# Side-chain replacements in a nanobody against a bacterial receiver domain

The target is a bacterial cyclic-phosphate processing Receiver domain-containing protein.

Target sequence: MKLWLDDVRPAPPGWVQARTIEEAQRWLVTGEVEEASLDHDLGVEQPDGRALVRWMAQTGHWPKHRPVVHSMNPVGRMYMEGVIERYFGKRPEDA

Starting nanobody (the binder), numbered sequentially along the chain: QVQLQESGGGLVQPGGSLRLSCAASGTTISTDPLGWYRQAPGKERELVASIIDSGSTYYAESVEGRFTISRDNVKNTLYLQMNSLKPEDTAMYYCRDYDTKSWGQGTQVTVSS

The two are predicted to dock like this:
């Protein structure tokens, strides 16, 4: 499946909408997410997209393909892309 | 011990309907991501539909508009309503609990004229 994380903008046709980090996490743990497109700004009442990419790096719950960031926030985008660049496809540290 | 048991399969004519059930024991499924998979002879197991605790759903393109995934938290049961069945829907159907990593044993659906 293709995952769209955005609290405002609707998902493109054929993509599953997640409006919160928690929803995105629930889809990612299925192992069925092939592609993900992530916003940074998810509203004032929850953590932003940086928390999600950190969680993916810590747990290893990545999309099958390298996730993309569709945020217009340049600082947040750079942070999220940097975490993806560093950790995508790498195993989390063993317990 | 977590167990998932599917039921409701059978033989049906094209255009017919079936409702599959997946009863869970040893866990509460109300917050778990859940899915239905199917496997036809000689093919790989494929995802049919999934549901998460917020109520959001995913459907494979081949079944969208014909199948409906739902759950009943009181009965601790996952459902798949299958309408407008086609011969291509013939397969063994499995339920999946993604949090416990559990599979059911499957229920056969056969669509034949």
């Amino acid at each position: 499946m293709k995952l769209w994380l955005d609290d405002v903008r609707p998902a493109p046709p054929g993509w599953v909408q997640a409006r919160t980090i928690e929803e995105a996490q629930r889809w990612l743990v299925t192992g069925e997410v092939e592609e993900a497109s992530l916003d940074h700004d998810l509203g004032v009442e929850q953590p932003d997209g940086r928390a999600l990419v950190r969680w993916m790096a810590q747990t290893g719950h990545w999309p099958k393909h390298r996730p993309v960031v569709h945020s217009m926030n340049p600082v947040g985008r750079m942070y999220m892309e940097g975490v993806i660049e560093r950790y995508f496809g790498k195993r989390p540290e063993d317990a | 011990q977590v167990q998932l048991q599917e039921s409701g399969g059978g033989l049906v004519q094209p255009g017919g309907s079936l409702r599959l059930s997946c009863a869970a024991s040893g866990t509460t499924i109300s917050t778990d991501p859940l899915g239905w998979y199917r496997q036809a002879p000689g093919k790989e197991r494929e995802l049919v539909a999934s549901i998460i605790d917020s109520g959001s759903t995913y459907y494979a393109e081949s079944v969208e508009g014909r199948f409906t995934i739902s759950r009943d938290n009181v009965k601790n049961t996952l459902y798949l309503q299958m309408n407008s069945l086609k011969p291509e829907d013939t397969a063994m159907y499995y339920c999946r609990d993604y949090d416990t990593k559990s599979w059911g044993q499957g229920t056969q659906v056969t669509v034949s004229s």

All structures and binding effects described here are computed predictions, and none is an experimental measurement.

## 1. S54H

The replacement S54H, in the binder's CDR2, is computed to be unfavorable. Ser54 lies against Glu23 on a target helix and hydrogen-bonds to it, whereas His54 makes no lasting contact. Binder Ser50 also loses touch with target Trp27, and binder Ile52 with Glu23. The larger ring may fit poorly where the small hydroxyl sat. The starting design remains the parent sequence, the best so far and the basis for the next variant.

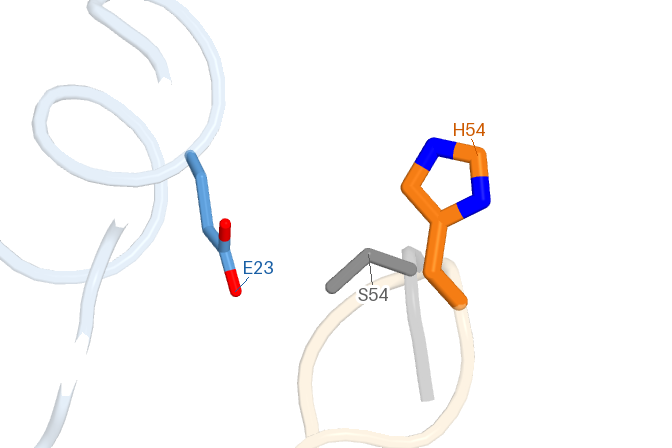
S54H beside target Glu23, with the old side chain in gray, the new one in orange and the target in blue. Dashes in these pictures mark polar contacts in a single prediction; the description keeps to bonds found in a majority of the models.

## 2. Y98F

With Y98F in CDR3, predicted affinity is lower. Phe98 rests against target Thr30 just as Tyr98 does. Elsewhere, binder Ser56 gains a hydrogen bond to target Glu23, while binder Ser50 loses contact with target Trp27. These shifts do not clearly explain why removing the hydroxyl matters. Tyr98 stays.

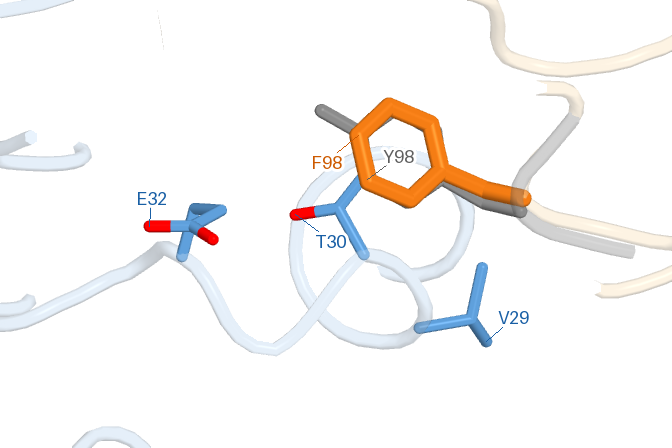
Y98F with target Val29, Thr30 and Glu32.

## 3. S50I

S50I, in CDR2, makes the modelled interaction stronger. Ser50 touches only target Trp27, but Ile50 also reaches Thr30 and Glu32. Its branched hydrocarbon probably fills the space between the helix and the neighboring loop better.

Around target Arg26, binder Asp32 gains a salt bridge as Asp99 loses one, and the backbone hydrogen bond from binder Thr31 disappears. Binder Pro33 now reaches target Val29. S50I enters the parent sequence.

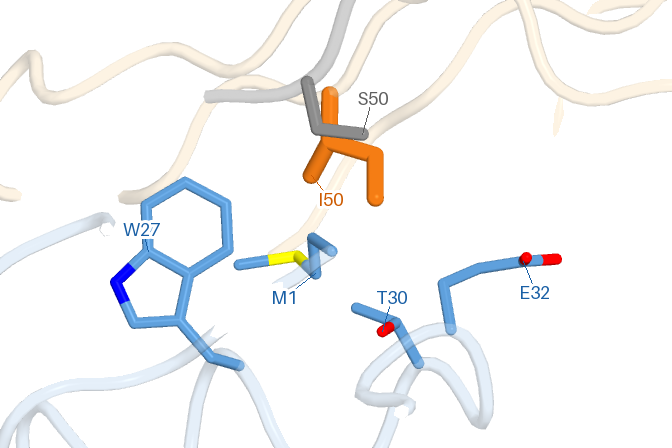
S50I with target Met1, Trp27, Thr30 and Glu32.

## 4. Y58R/Y98I

The Y58R/Y98I variant is predicted to bind much worse. In the parent sequence, Tyr58 of CDR2 lies against target Met1 and Trp27, and Tyr98 against Thr30. With both rings gone, the binder cannot be placed reliably, so the new contacts are unknown. Either replacement could be responsible, and neither is kept.

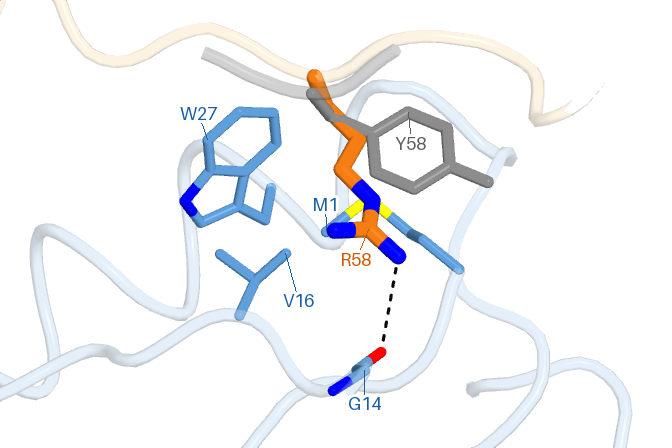
Y58R with target Met1, Gly14, Val16 and Trp27.

## 5. Y98K

Y98K weakens the modelled interaction. Lys98 gives up the tyrosine's contact with target Thr30 and only grazes Val29, while binder Asp32 sits less closely against target Arg26. A flexible, charged chain seems a poor substitute for the ring here, although the earlier phenylalanine shows that a ring alone is not enough. The parent sequence is unchanged.

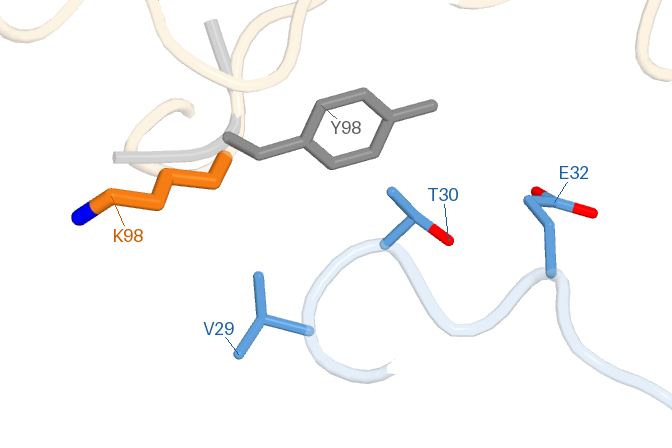
Y98K with target Val29, Thr30 and Glu32.

## 6. Y58F

Predicted affinity is far lower with Y58F. Only the hydroxyl is removed from the ring that meets target Met1 and Trp27, yet the model no longer settles on a dependable arrangement of the complex. Tyr58 shows no hydrogen bond to the target, so its contacts leave this sensitivity unexplained. The tyrosine is retained.

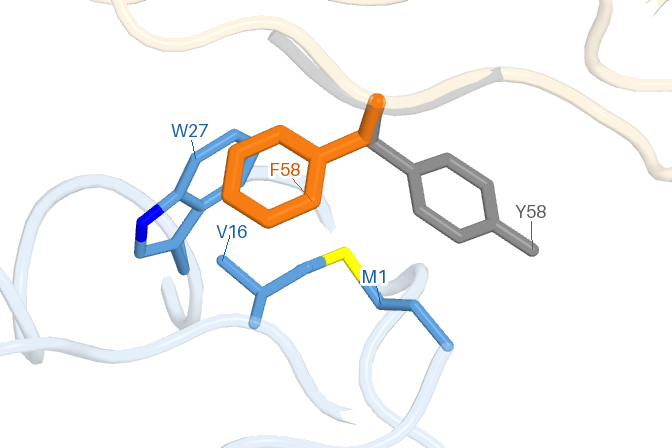
Y58F, laid onto the parent sequence's pose, with target Met1, Val16 and Trp27.

## 7. P33Y

In CDR1, P33Y is computed to be strongly unfavorable. The compact Pro33 sits against Arg26, Val29 and Thr30 of the target helix, and with Tyr33 the binder's position becomes uncertain. A bulky ring may not fit so close to the helix, or the loop may depend on proline's rigidity. Pro33 stays.

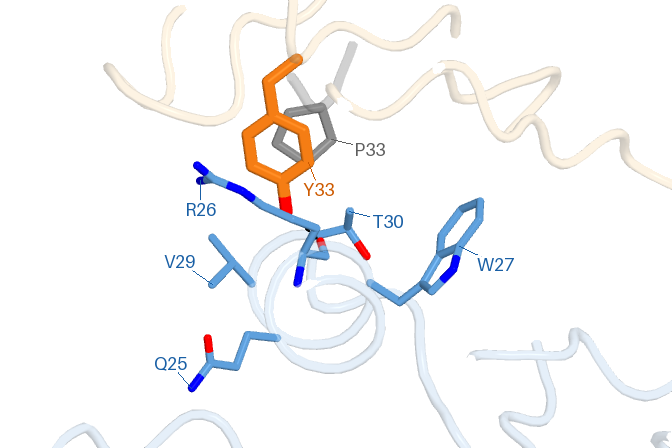
P33Y with target Gln25, Arg26, Trp27, Val29 and Thr30.

## 8. Y58H

Y58H leaves predicted affinity about the same. His58 preserves the contacts with target Met1 and Trp27 and adds Val16, on a strand. Target Arg26 returns to its earlier partners, the binder's Thr31 backbone and Asp99, in place of Asp32, and binder Pro33 loses target Val29.

Histidine and tyrosine both combine a flat ring with a polar group, which may be why histidine is tolerated where phenylalanine is not. With no clear gain, the parent sequence keeps Tyr58.

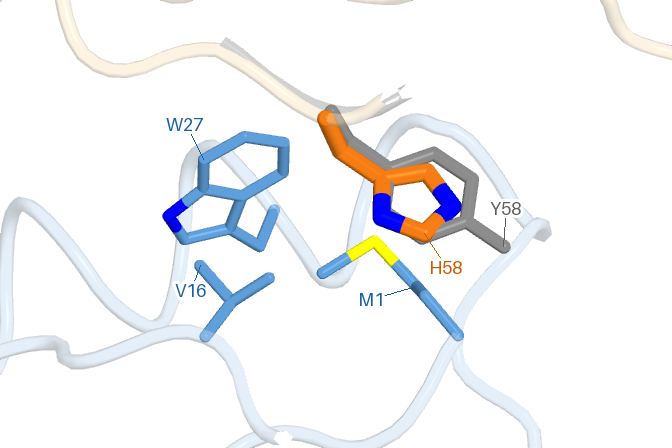
Y58H with target Met1, Val16 and Trp27.

## 9. S54E/D99I

With S54E/D99I, the binder is predicted to bind better. Ser54 only brushes target Glu23 in the parent sequence, and Glu54 has no persistent partner. In CDR3, Asp99 has no stable contact, and Ile99 just reaches target Val29.

The clearer changes lie elsewhere. Target Arg26 gains hydrogen bonds to the backbone of binder Thr31 and Ile52 and loses its salt bridge to binder Asp32. Binder Asp53 comes near the like-charged target Glu23. The benefit may be indirect and cannot be assigned to either replacement. Both join the parent sequence.

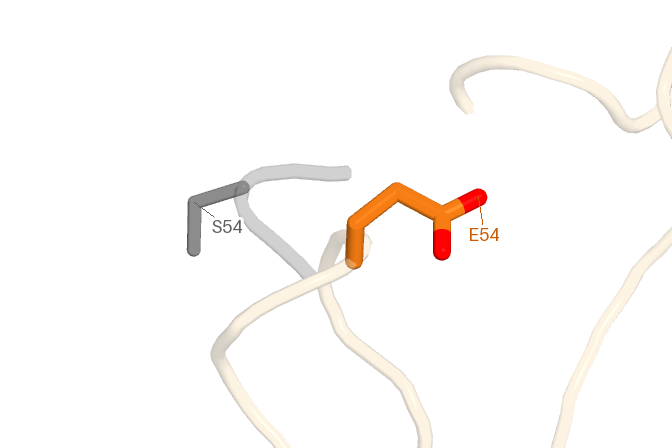
S54E, with the old binder laid onto the new pose and no target residue close enough to be drawn.

## 10. I50W/Y58K

The modelled interaction gets much weaker with I50W/Y58K. In the parent sequence, Ile50 meets target Trp27, Thr30 and Glu32, while Tyr58 covers Met1, Val16 and Trp27. The variant yields no trustworthy complex. Tryptophan may crowd the first site and lysine may cover the second poorly, but the effects cannot be separated. Both are discarded.

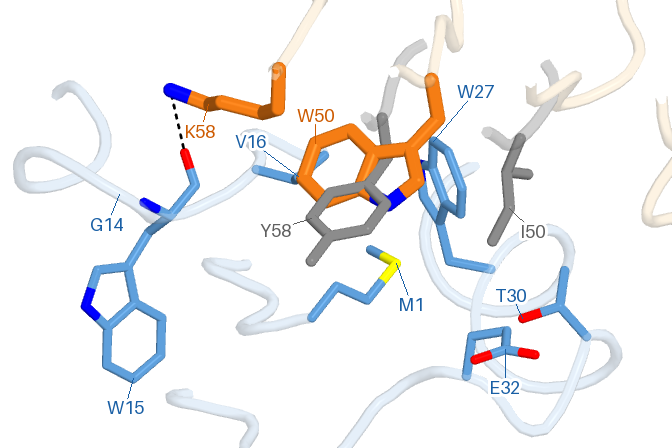
I50W/Y58K with target Met1, Gly14, Trp15, Val16, Trp27, Thr30 and Glu32.

## 11. I50Q/Y58F

For I50Q/Y58F, predicted affinity is far lower. Both replacements alter side chains that lie against target Trp27, and the binder's placement is again unresolved. Since Y58F alone was very costly in an earlier parent sequence, this variant says little about the polar Gln50. Neither is carried forward.

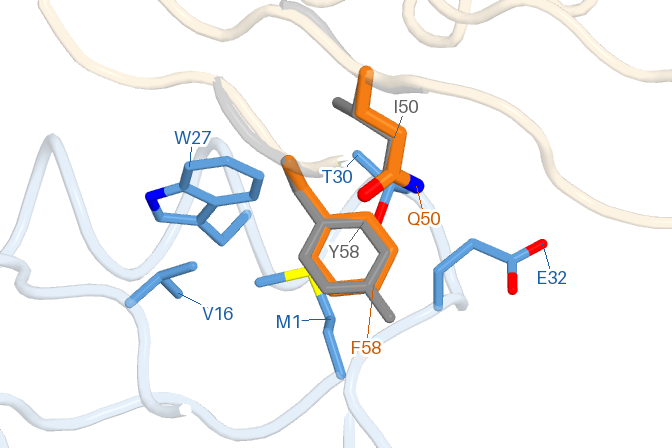
I50Q/Y58F, laid onto the parent sequence's pose, with target Met1, Val16, Trp27, Thr30 and Glu32.

## 12. D53P

D53P, in CDR2, is computed to be favorable. Asp53 holds a negative charge near target Glu23, whereas the neutral Pro53 rests against target Arg26. The neighboring Glu54 now forms a salt bridge with Arg26 and touches Glu23, although it also approaches the negative target Glu22. Arg26 loses its hydrogen bond to the binder's Ile52 backbone, but is no longer near the like-charged binder Arg71.

Proline probably helps both by removing a repulsion and by shaping the loop so that Glu54 can engage. It becomes part of the parent sequence.

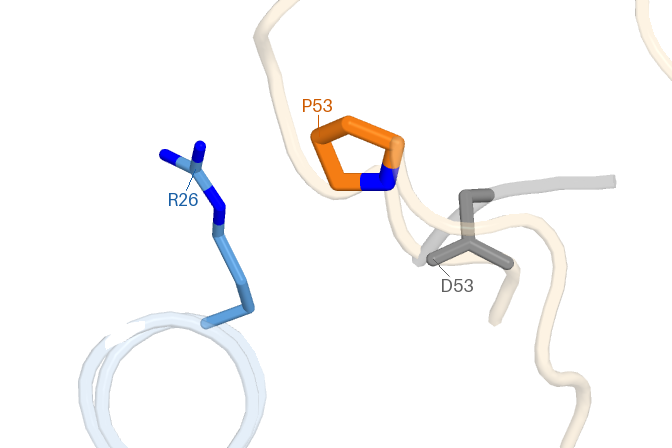
D53P with target Arg26.

## 13. P53D/Y58L

P53D/Y58L is predicted to bind much worse. The restored Asp53 lacks proline's contact with target Arg26, the Glu54 salt bridge disappears, and binder Arg71 is again near Arg26. Leu58 still touches target Met1 and Trp27 but misses Val16. Undoing the previous gain presumably accounts for part of the loss, and the missing ring may add to it. The parent sequence stands.

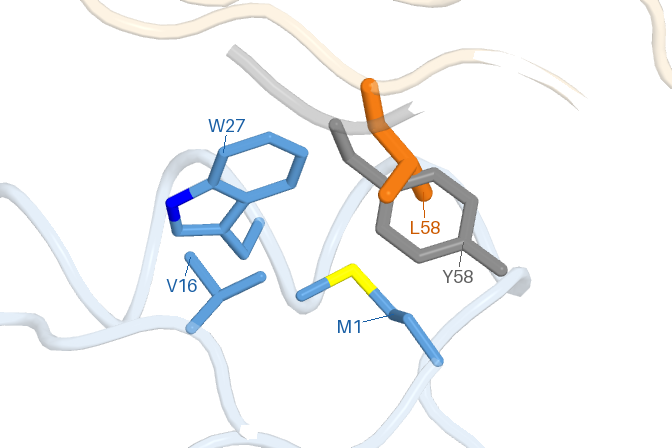
Y58L with target Met1, Val16 and Trp27.

## 14. I50A/I52L

Together, I50A/I52L make the modelled interaction far weaker. Ala50 keeps target Trp27 but is too short for Thr30 and Glu32. Leu52, also in CDR2, touches target Arg26 and Trp27 as Ile52 does, and binder Glu54 now has its like-charge encounter with target Glu23 instead of Glu22. The shrunken contact at position 50 is the most visible cause, though leucine's different branching could also matter. Both isoleucines stay.

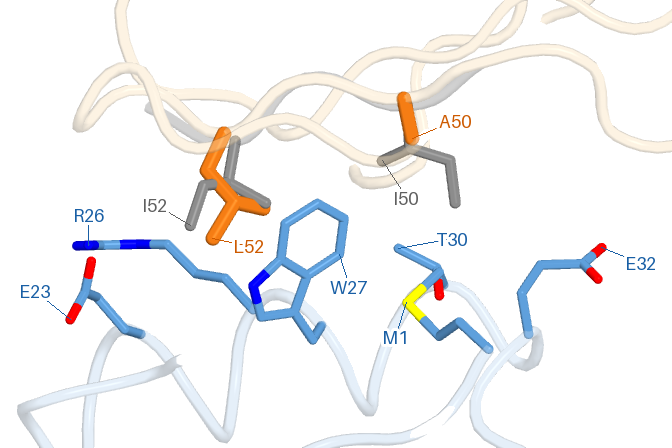
I50A/I52L with target Met1, Glu23, Arg26, Trp27, Thr30 and Glu32.

## 15. I50F

On its own, I50F is computed to be highly unfavorable. Ile50 fits against target Trp27, Thr30 and Glu32, but with Phe50 no credible binding arrangement emerges. Both side chains are hydrophobic, so size and shape are the likely problem: the space may not admit a broad, rigid ring. The replacement is dropped.

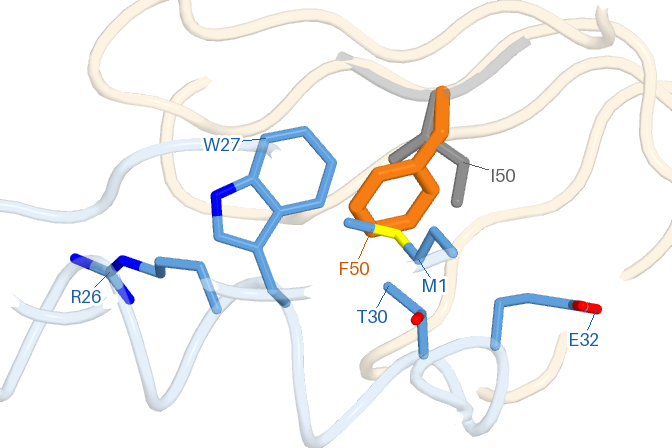
I50F, laid onto the parent sequence's pose, with target Met1, Arg26, Trp27, Thr30 and Glu32.

## 16. I50S

Predicted affinity is lower with I50S, which restores the starting residue. Ser50 touches target Trp27 but loses Thr30 and Glu32. Binder Ile52 regains target Glu23, and binder Glu54 moves clear of target Glu22, without making up the difference. This mirrors variant 3 and supports the idea that isoleucine fills space that serine leaves open. Ile50 is kept.

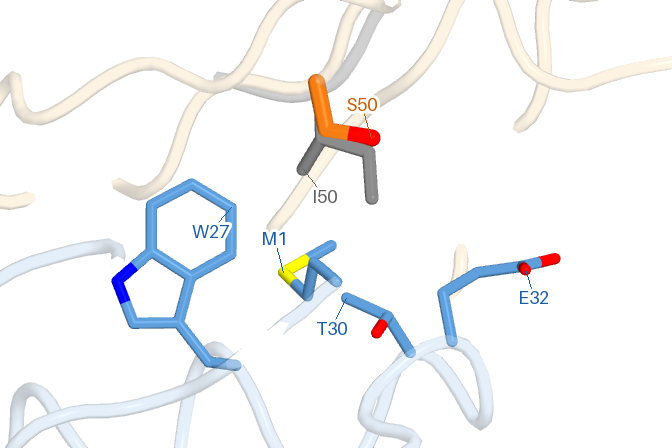
I50S with target Met1, Trp27, Thr30 and Glu32.

## 17. P53Q/E54H

The P53Q/E54H variant is predicted to bind far worse. Gln53 exchanges proline's close fit against target Arg26 for a hydrogen bond to it. His54 has no sustained contact, as in variant 1, so the salt bridge to Arg26 and the contact with target Glu23 are lost. The new hydrogen bond apparently does not compensate, though the cost cannot be divided between the replacements. Neither is adopted.

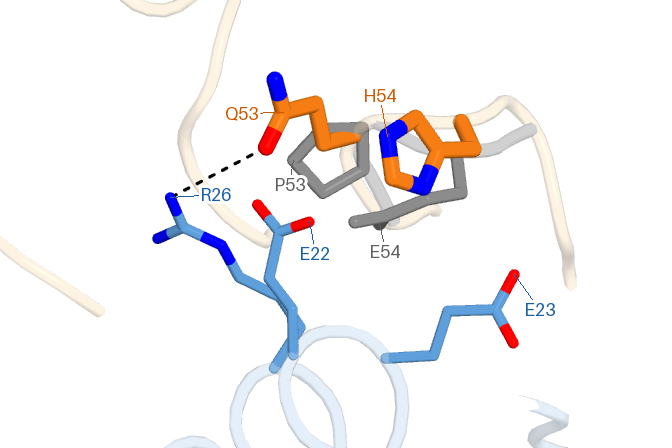
P53Q/E54H with target Glu22, Glu23 and Arg26.

## The resulting design and what the target wants

The best design is variant 12, which carries S50I/D53P/S54E/D99I. Its interface is modelled with confidence, and it is predicted to bind far better than the starting nanobody.

Final sequence: QVQLQESGGGLVQPGGSLRLSCAASGTTISTDPLGWYRQAPGKERELVAIIIPEGSTYYAESVEGRFTISRDNVKNTLYLQMNSLKPEDTAMYYCRDYITKSWGQGTQVTVSS

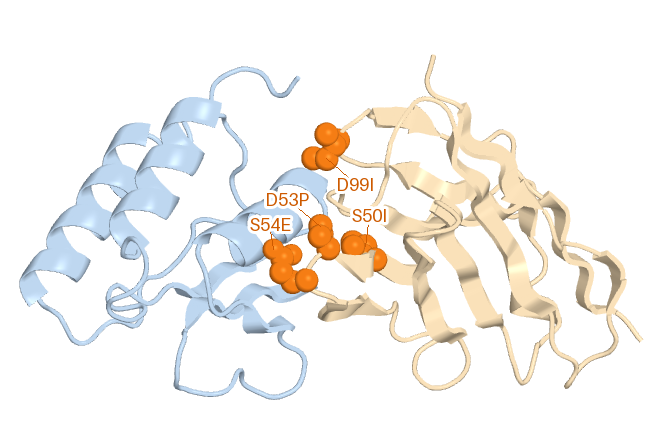
The whole final complex, with the target in pale blue, the binder in pale orange and the side chains that differ from the start as orange spheres.

The predictions favor a binder that covers the target helix from Glu23 to Thr30, mainly with CDR2. At binder position 50 they favor isoleucine, a medium-sized, branched hydrophobic side chain that spans target Trp27, Thr30 and Glu32. Serine appears too small and phenylalanine too bulky. At position 58 they favor a ring with a polar group, tyrosine or histidine, over target Met1, Val16 and Trp27.

Target Arg26 is best met by the binder's compact Pro33, Ile52 and Pro53, with Glu54 supplying the opposite charge. Tyrosine is preferred at binder position 98, against target Thr30. Framework Tyr37 hydrogen-bonds to target Glu32 and Leu47 lies against it, but neither was varied. Ile99 makes no firm contact in the final complex, and its own contribution is unknown.

The predictions argue against phenylalanine at binder positions 50, 58 and 98, tyrosine at 33, histidine at 54 and lysine at 98. They also disfavor aspartate at 53, where its charge can fall near target Glu22 or Glu23 without a compensating salt bridge.